The target is a MIP18 family-like domain-containing protein from Companilactobacillus, and the binder is a nanobody, a single antibody domain with three binding loops, CDR1 to CDR3.

The target sequence, which may cover just one domain: MDKQIDVADQRAGDIMCALQSVVDPELGVDVVNLGMIYGVEIKDNVCEITMTLTHMWCPVSDYLKVAIDKAAISVEGIDRCNIKLVWEPKWTVDKMSRVARIAMNLE

The starting nanobody: EVQLVESGGGLVQAGGSLRLSCVASGIGLLFRWIAWYRQPPGNERDWVATIFGTMTRYADSVKGRFTVSRDNAKNTLYLQMNSLEPEDTATYYCWDFVKQIWGQGTLVTVSS

Folding the sequences together gives this model.
């Protein structure tokens, strides 16, 4: 197969699972359920995490980046993690999981 | 190279149904957010629906009528459009949150 399409790289799923342990200290919800993680890609043993923040000027962004990096490299076969911050589309409460919205009294 | 290619557009009568496809190449669709947008003639692009894993979201204007789904084996995103109205006439695009890219679009025309 000439295209680099990986229908499922198990490490990407393991990284998403590990990221559920990274809790935003302001909101008390993990970054995955907050809808902040737009995607995970793996090339060789390097993980690239594309994410956003709930606000463009987020005071906990450095904490989250460190925690996300630590969680990602905890997955076997991942040597390094690159975090790509994007602002399109902007984060909205609609990106939170239903469980997270209920826990925060948004439903 | 990374591409998103939409297809399945066409002319359909009001009340009808149509299924759009977005085939991805150079990327996998698992573990990322992908969305459908539409651009009515002479207007800006509007968000339609988003999927991430099993989680889906819909704009109020299409909720209950449109369903987004994914076939991982075919690396394809679908938009099932039911109960189509003339106001649904637009060019439909898929958008990848990770690569920040659009497809070329597929035109849907709903006649009365």
């Amino acid at each position: 197969m000439d295209k680099q399409i990986d229908v499922a790289d198990q490490r990407a799923g393991d990284i998403m699972c590990a990221l559920q342990s990274v809790v935003d200290p302001e909101l008390g919800v993990d970054v995955v359920n907050l809808g902040m993680i737009y995607g995970v890609e793996i090339k060789d043993n390097v993980c690239e995490i594309t994410m956003t923040l709930t606000h463009m000027w987020c005071p906990v962004s450095d904490y989250l980046k460190v925690a996300i990096d630590k969680a990602a490299i905890s997955v076997e076969g991942i040597d390094r993690c690159n975090i790509k911050l994007v602002w399109e589309p902007k984060w909205t409460v609609d990106k939170m999981s239903r469980v997270a919205r209920i826990a925060m009294n948004l439903e | 190279e990374v591409q998103l290619v939409e297809s399945g557009g066409g002319l359909v009568q009001a009340g009808g149904s149509l299924r759009l496809s977005c085939v991805a190449s150079g990327i996998g669709l698992l573990f990322r957010w992908i969305a459908w947008y539409r651009q009515p003639p002479g207007n800006e692009r509007d968000w339609v629906a988003t999927i991430f894993g099993t989680m889906t979201r819909y704009a109020d204007s299409v909720k209950g009528r449109f369903t987004v789904s994914r076939d991982n084996a075919k690396n394809t995103l679908y938009l099932q459009m039911n109960s189509l109205e003339p106001e649904d006439t637009a060019t439909y695009y898929c958008w990848d949150f990770v690569k920040q890219i659009w497809g070329q679009g597929t035109l849907v025309t709903v006649s009365s």

The site centers on a target strand running from Tyr38 to Glu41. Around it lie a helix bearing Ala12, Gly13 and Met16, further strand and loop residues including Thr50, Val86 and Pro89, and a partly helical stretch from Asp94 to Arg101. Residues are numbered sequentially along each chain, without an antibody numbering scheme. Every structure and binding effect described here is predicted by computation, not measured. Each variant is built on the running best and compared with it.

What does Gly26→Phe do in the nanobody's CDR1? Predicted binding stays about the same. Gly26 only grazes the target's Gln4 and Ile5, and the model cannot place the Phe variant with confidence, so there is no dependable picture of what the ring does. The starting design remains the running best.

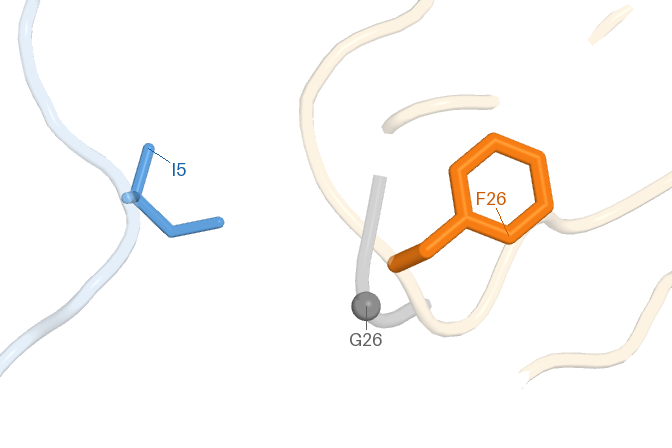
Gly26→Phe near the target's Ile5, with the old side chain in gray, the new one in orange and target residues in blue. Each close-up shows one of several predicted models, with close polar atoms joined by dashes; the text counts only contacts that most of the models share.

How does Arg32→Gly, further along CDR1, fare? It is predicted to bind worse. Arg32 lies against the target's Glu41 and forms a salt bridge with it, which glycine cannot do. The variant's pose is uncertain, but losing that charge pair is a plausible cause. Arg32 stays.

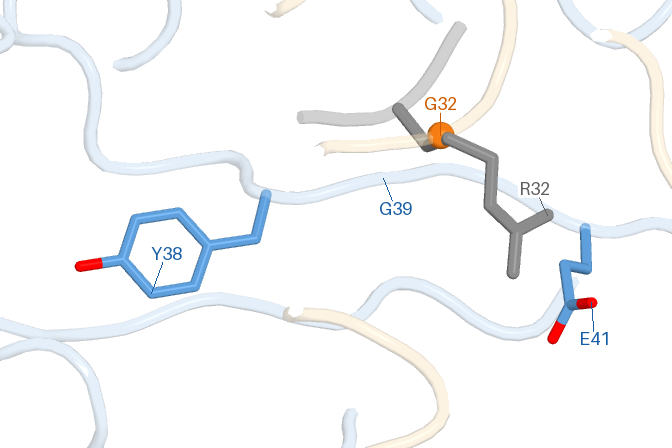
Arg32→Gly laid onto the earlier design's pose, with the target's Tyr38, Gly39 and Glu41.

What about adding a hydroxyl next door, with Phe31→Tyr? This variant outperforms in silico and becomes the running best. Both rings rest on the target's Ala12 and Gly13, whose small size lets a flat group lie close to the helix, and both residues make a backbone-to-backbone hydrogen bond with Val40. Since the contacts are unchanged, they do not explain the gain.

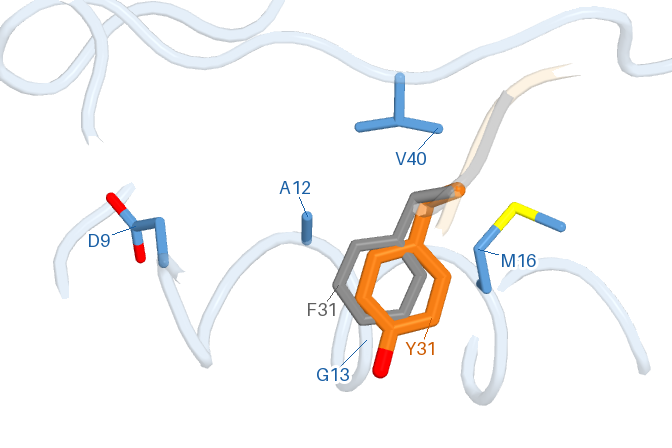
Phe31→Tyr beside the target's Ala12, Gly13, Met16 and Val40.

How does CDR3 respond to Val98→Ala? The variant is less likely to bind, by the model. Val98 nestles against the target's Gly39, Glu41 and Thr50, while its backbone hydrogen-bonds to Lys84. Alanine probably fills that space less well, though the modelled pose is too unsure to show it. The swap is dropped.

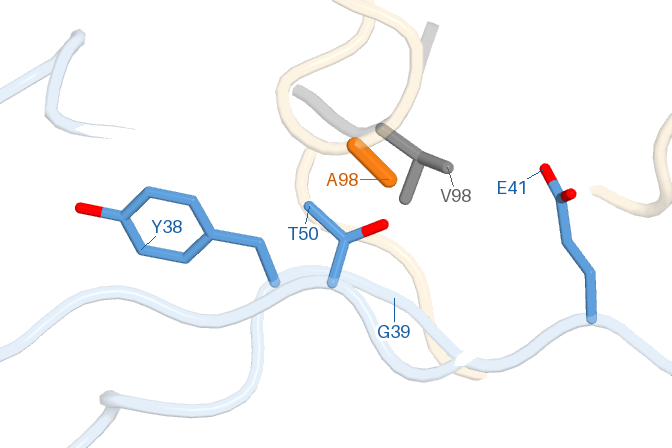
Val98→Ala among the target's Tyr38, Gly39, Glu41 and Thr50.

What happens when CDR2 takes Gly53→Leu and Arg57→Asn together? The pair is predicted to stabilize the complex, and both swaps carry forward. Position 53 has no consistent contact with either residue. Arg57 hydrogen-bonds to the backbone of the target's Asp94 and Met96, but it also brings a positive charge close to the target's Arg101. Neutral Asn57 keeps the bond to Asp94 alone, and elsewhere the nanobody's Trp33 loses touch with Gly35. Relief of charge repulsion may outweigh these losses, but neither swap is tested by itself.

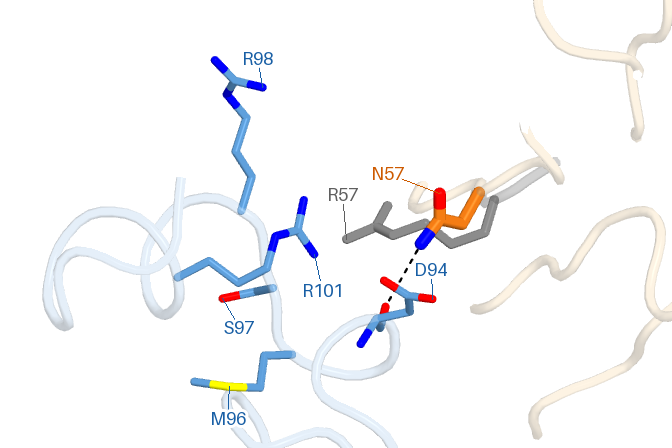
Arg57→Asn near the target's Asp94, Met96 and Arg101.

With CDR2 altered, what does Val98→Ala do? It underperforms in silico here too. This time the contacts can be read: Ala98 touches only the target's Thr50, giving up Gly39, Glu41 and the backbone bond to Lys84. The nanobody's Tyr31 also loses its hydrogen bond with Val40. Valine's branched side chain seems to help seat more than its own loop, and it stays.

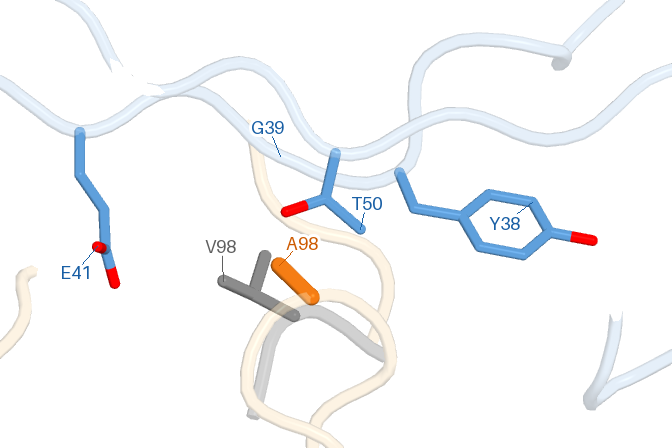
Val98→Ala on the newer design, with the target's Gly39, Glu41 and Thr50.

Where do Ile27→Gln and Trp33→Ser, both in CDR1, leave the design? Predicted binding is essentially level, so the running best is unchanged. Either residue at 27 just brushes the target's Glu41. Ser33 retains tryptophan's contact and backbone pairing with Tyr38, but loses the contact with Lys95 and the hydrogen bond to the Ile37 backbone. The nanobody's Arg32 also stops lying against Glu41. Meanwhile its Trp47 reaches Asp94, Leu53 reaches Met16, and Asn57 bonds to Arg101. These gains may offset the losses.

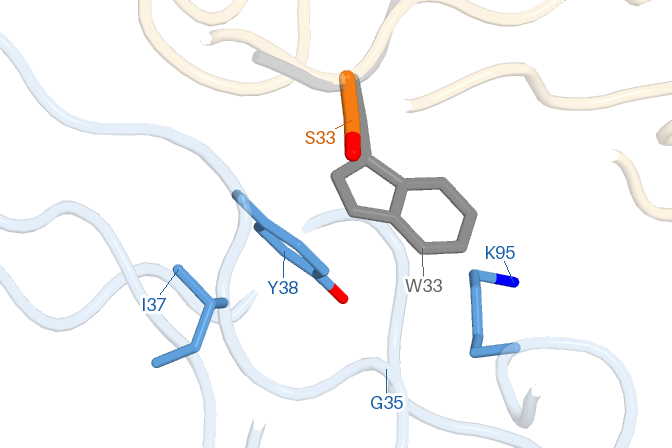
Trp33→Ser with the target's Gly35, Ile37, Tyr38 and Lys95.

What comes of Tyr31→Val? The variant is predicted to bind far worse and is set aside. Val31 keeps the backbone bond with the target's Val40 and touches Ala12, Met16 and Val40, but no longer covers Gly13. A short, branched side chain apparently cannot stand in for a ring lying across the helix, even when it finds other neighbors.

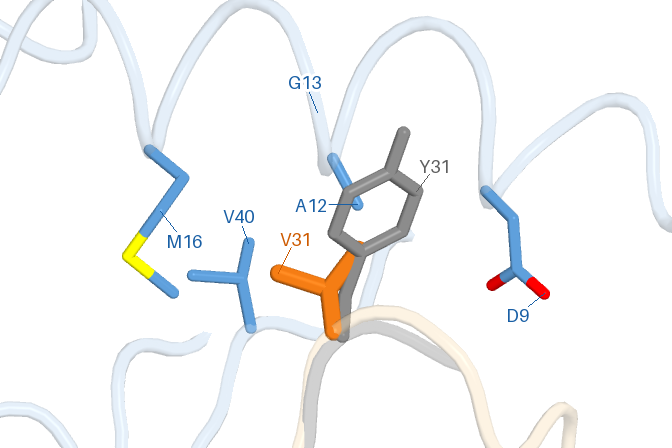
Tyr31→Val beside the target's Ala12, Gly13, Met16 and Val40.

And Arg32→Ile? By the model, it is much less likely to bind. Isoleucine offers hydrophobic bulk but no charge to pair with the target's Glu41, and no reliable pose emerges. With glycine also predicted to do worse, the likely requirement is arginine's long, positively charged side chain, which is retained.

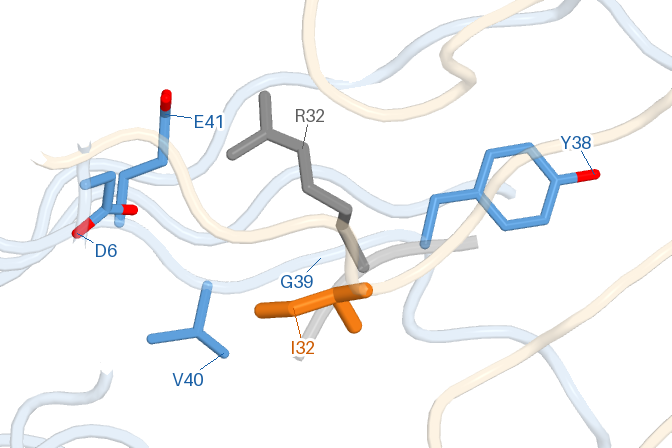
Arg32→Ile laid onto the earlier design's pose, near the target's Tyr38, Val40 and Glu41.

What is the effect of Trp33→Phe? It is predicted to bind better, making it the new running best. Phe33 preserves the contacts with the target's Tyr38 and Lys95 and the backbone pairing with Tyr38. Lacking tryptophan's ring nitrogen, it cannot hydrogen-bond to the Ile37 backbone, and it rests against Ile37 instead. The smaller ring may simply fit this spot more comfortably.

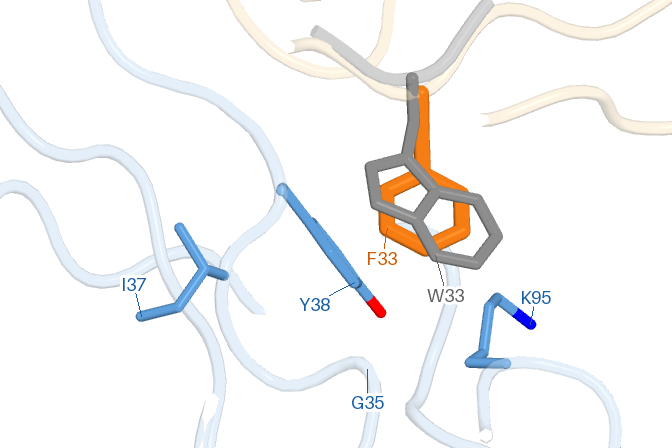
Trp33→Phe among the target's Gly35, Ile37, Tyr38 and Lys95.

How does Ile27→Asn turn out? The swap is predicted to destabilize the complex, so Ile27 stays. Both residues make only glancing contact with the target's Glu41, and the interface offers no explanation for the drop.

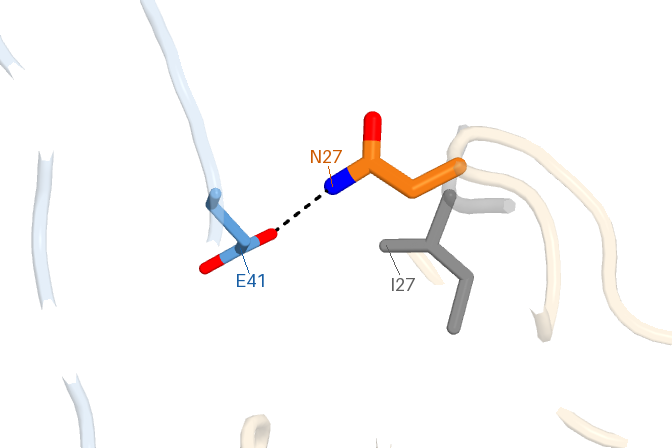
Ile27→Asn near the target's Glu41.

What does a hydroxyl do in CDR3, with Phe97→Tyr? This variant underperforms in silico and is not kept. Either ring sits against the target's Tyr38, Pro89 and Lys95, so no lost contact accounts for the result. The hydroxyl gains no hydrogen bond to the target, and tucking it in without a partner could be costly.

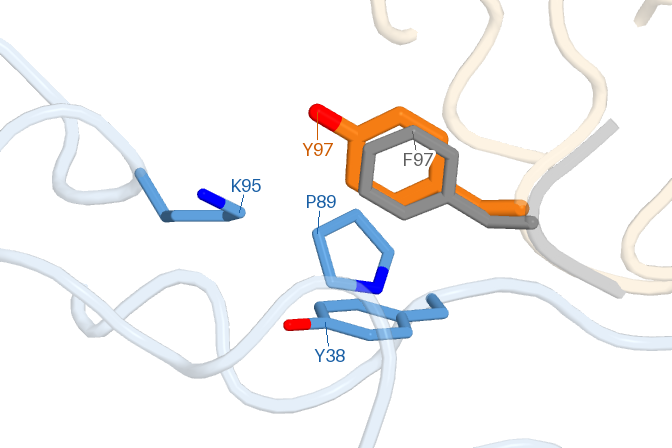
Phe97→Tyr with the target's Tyr38, Pro89 and Lys95.

Back in CDR2, what about Met55→Asn? The model makes this variant more likely to bind, and it takes over as the running best. Both side chains touch the target's Ser97. A compact amide may suit this polar neighbor better than a long, greasy methionine, though the contacts themselves show no difference.

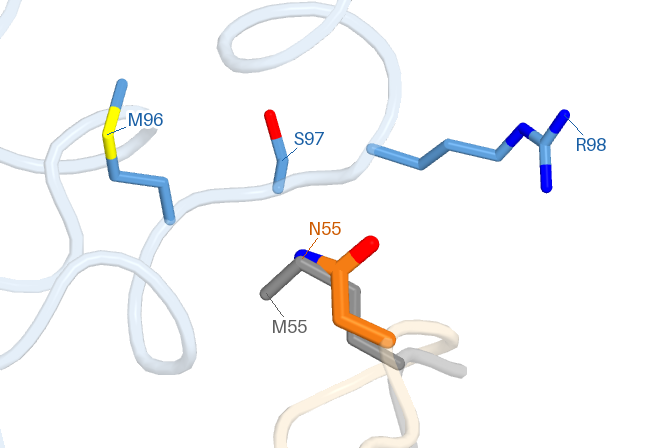
Met55→Asn next to the target's Met96, Ser97 and Arg98.

What follows from Thr56→Ile, one position along? It is predicted to stabilize the complex and is carried forward. Neither residue holds a lasting contact with the target, but both neighbors gain hydrogen bonds: Asn55 to the backbone of the target's Lys95, and Asn57 to that of Met96. The benefit looks indirect, perhaps through the shape of CDR2.

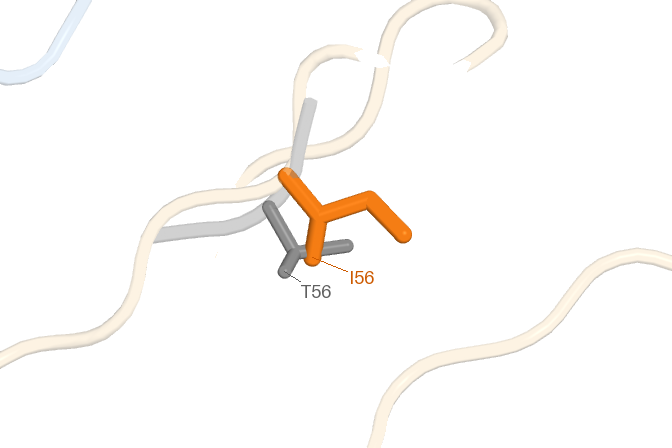
Thr56→Ile, with no target residue close enough to be drawn.

How does CDR1 take Tyr31→Asn? Predicted binding is far worse, and tyrosine stays. Asn31 keeps the target's Ala12 and the backbone bond with Val40 but, like valine, leaves Gly13 uncovered. In CDR2, the hydrogen bond to the Met96 backbone passes from Asn57 to Asn55. Two large drops with smaller side chains suggest that the ring matters at 31.

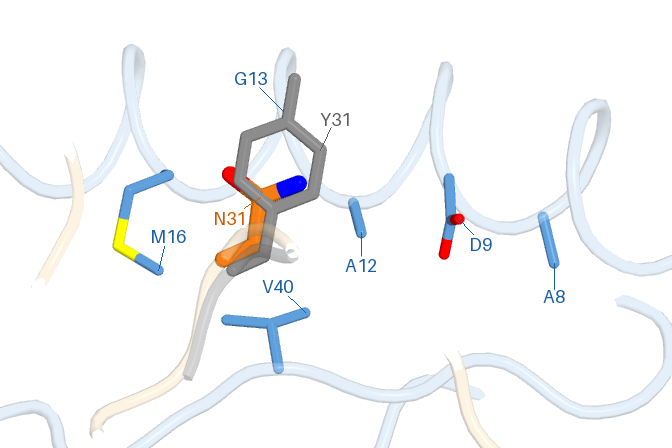
Tyr31→Asn beside the target's Ala12, Gly13 and Val40.

What if Tyr31→Trp is combined with Phe33→Tyr? Together they are predicted to bind worse, and neither is kept. Trp31 maintains tyrosine's contacts and adds the target's Met16. Tyr33 holds on to Ile37 and Tyr38 and gains a hydrogen bond to the Lys95 backbone, but no longer leans on Gly35 or Lys95, as Phe33 does in the running best. In CDR2, Asn55 loses Lys95 and Ser97, and Asn57 loses Met96. Tyr33 may be displacing Asn55 from Lys95, but the two swaps cannot be judged separately.

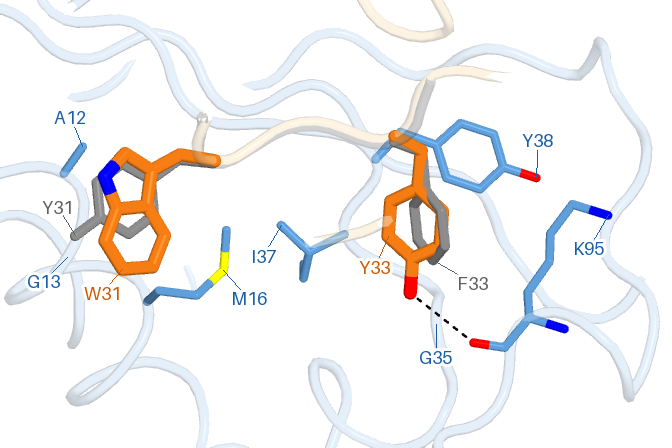
Tyr31→Trp and Phe33→Tyr with the target's Ala12, Gly13, Met16, Ile37, Tyr38 and Lys95.

The best design overall carries Phe31→Tyr, Trp33→Phe, Gly53→Leu, Met55→Asn, Thr56→Ile and Arg57→Asn. It is predicted to bind far better than the start, and its interface is modelled with confidence.

Its sequence: EVQLVESGGGLVQAGGSLRLSCVASGIGLLYRFIAWYRQPPGNERDWVATIFLTNINYADSVKGRFTVSRDNAKNTLYLQMNSLEPEDTATYYCWDFVKQIWGQGTLVTVSS

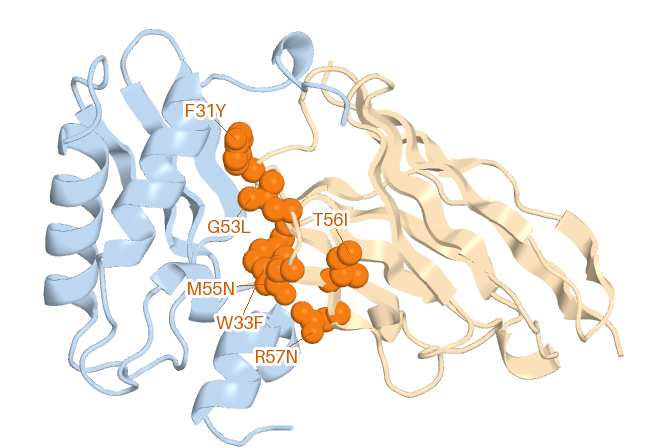
The final complex, with the target in pale blue, the nanobody in pale orange and the side chains that differ from the start as orange spheres.

What the predictions favor is a CDR1 that pairs its backbone with the target's Tyr38 and Val40 and presents three well-matched side chains. Position 31 wants a ring over Ala12 and Gly13, with tyrosine the best tried. Position 32 wants arginine for Glu41, and position 33 does best with phenylalanine against Ile37, Tyr38 and Lys95.

In CDR3, the model prefers phenylalanine at 97, by the target's Tyr38 and Pro89, and valine at 98, against Gly39, Glu41 and Thr50. In CDR2, it favors neutral hydrogen-bonding asparagines at 55 and 57 along the stretch from Asp94 to Arg101, with isoleucine between them. Some other contacts are never varied, including the nanobody's Phe52 on Met16, Lys99 paired with Glu41, and Gln100 on Val86 and Glu88.

The predictions argue against small side chains at 31, loss of the charge at 32, alanine at 98, tyrosine at 97 and asparagine at 27. More tentatively, they also discourage a positive charge at 57, close to the target's Arg101.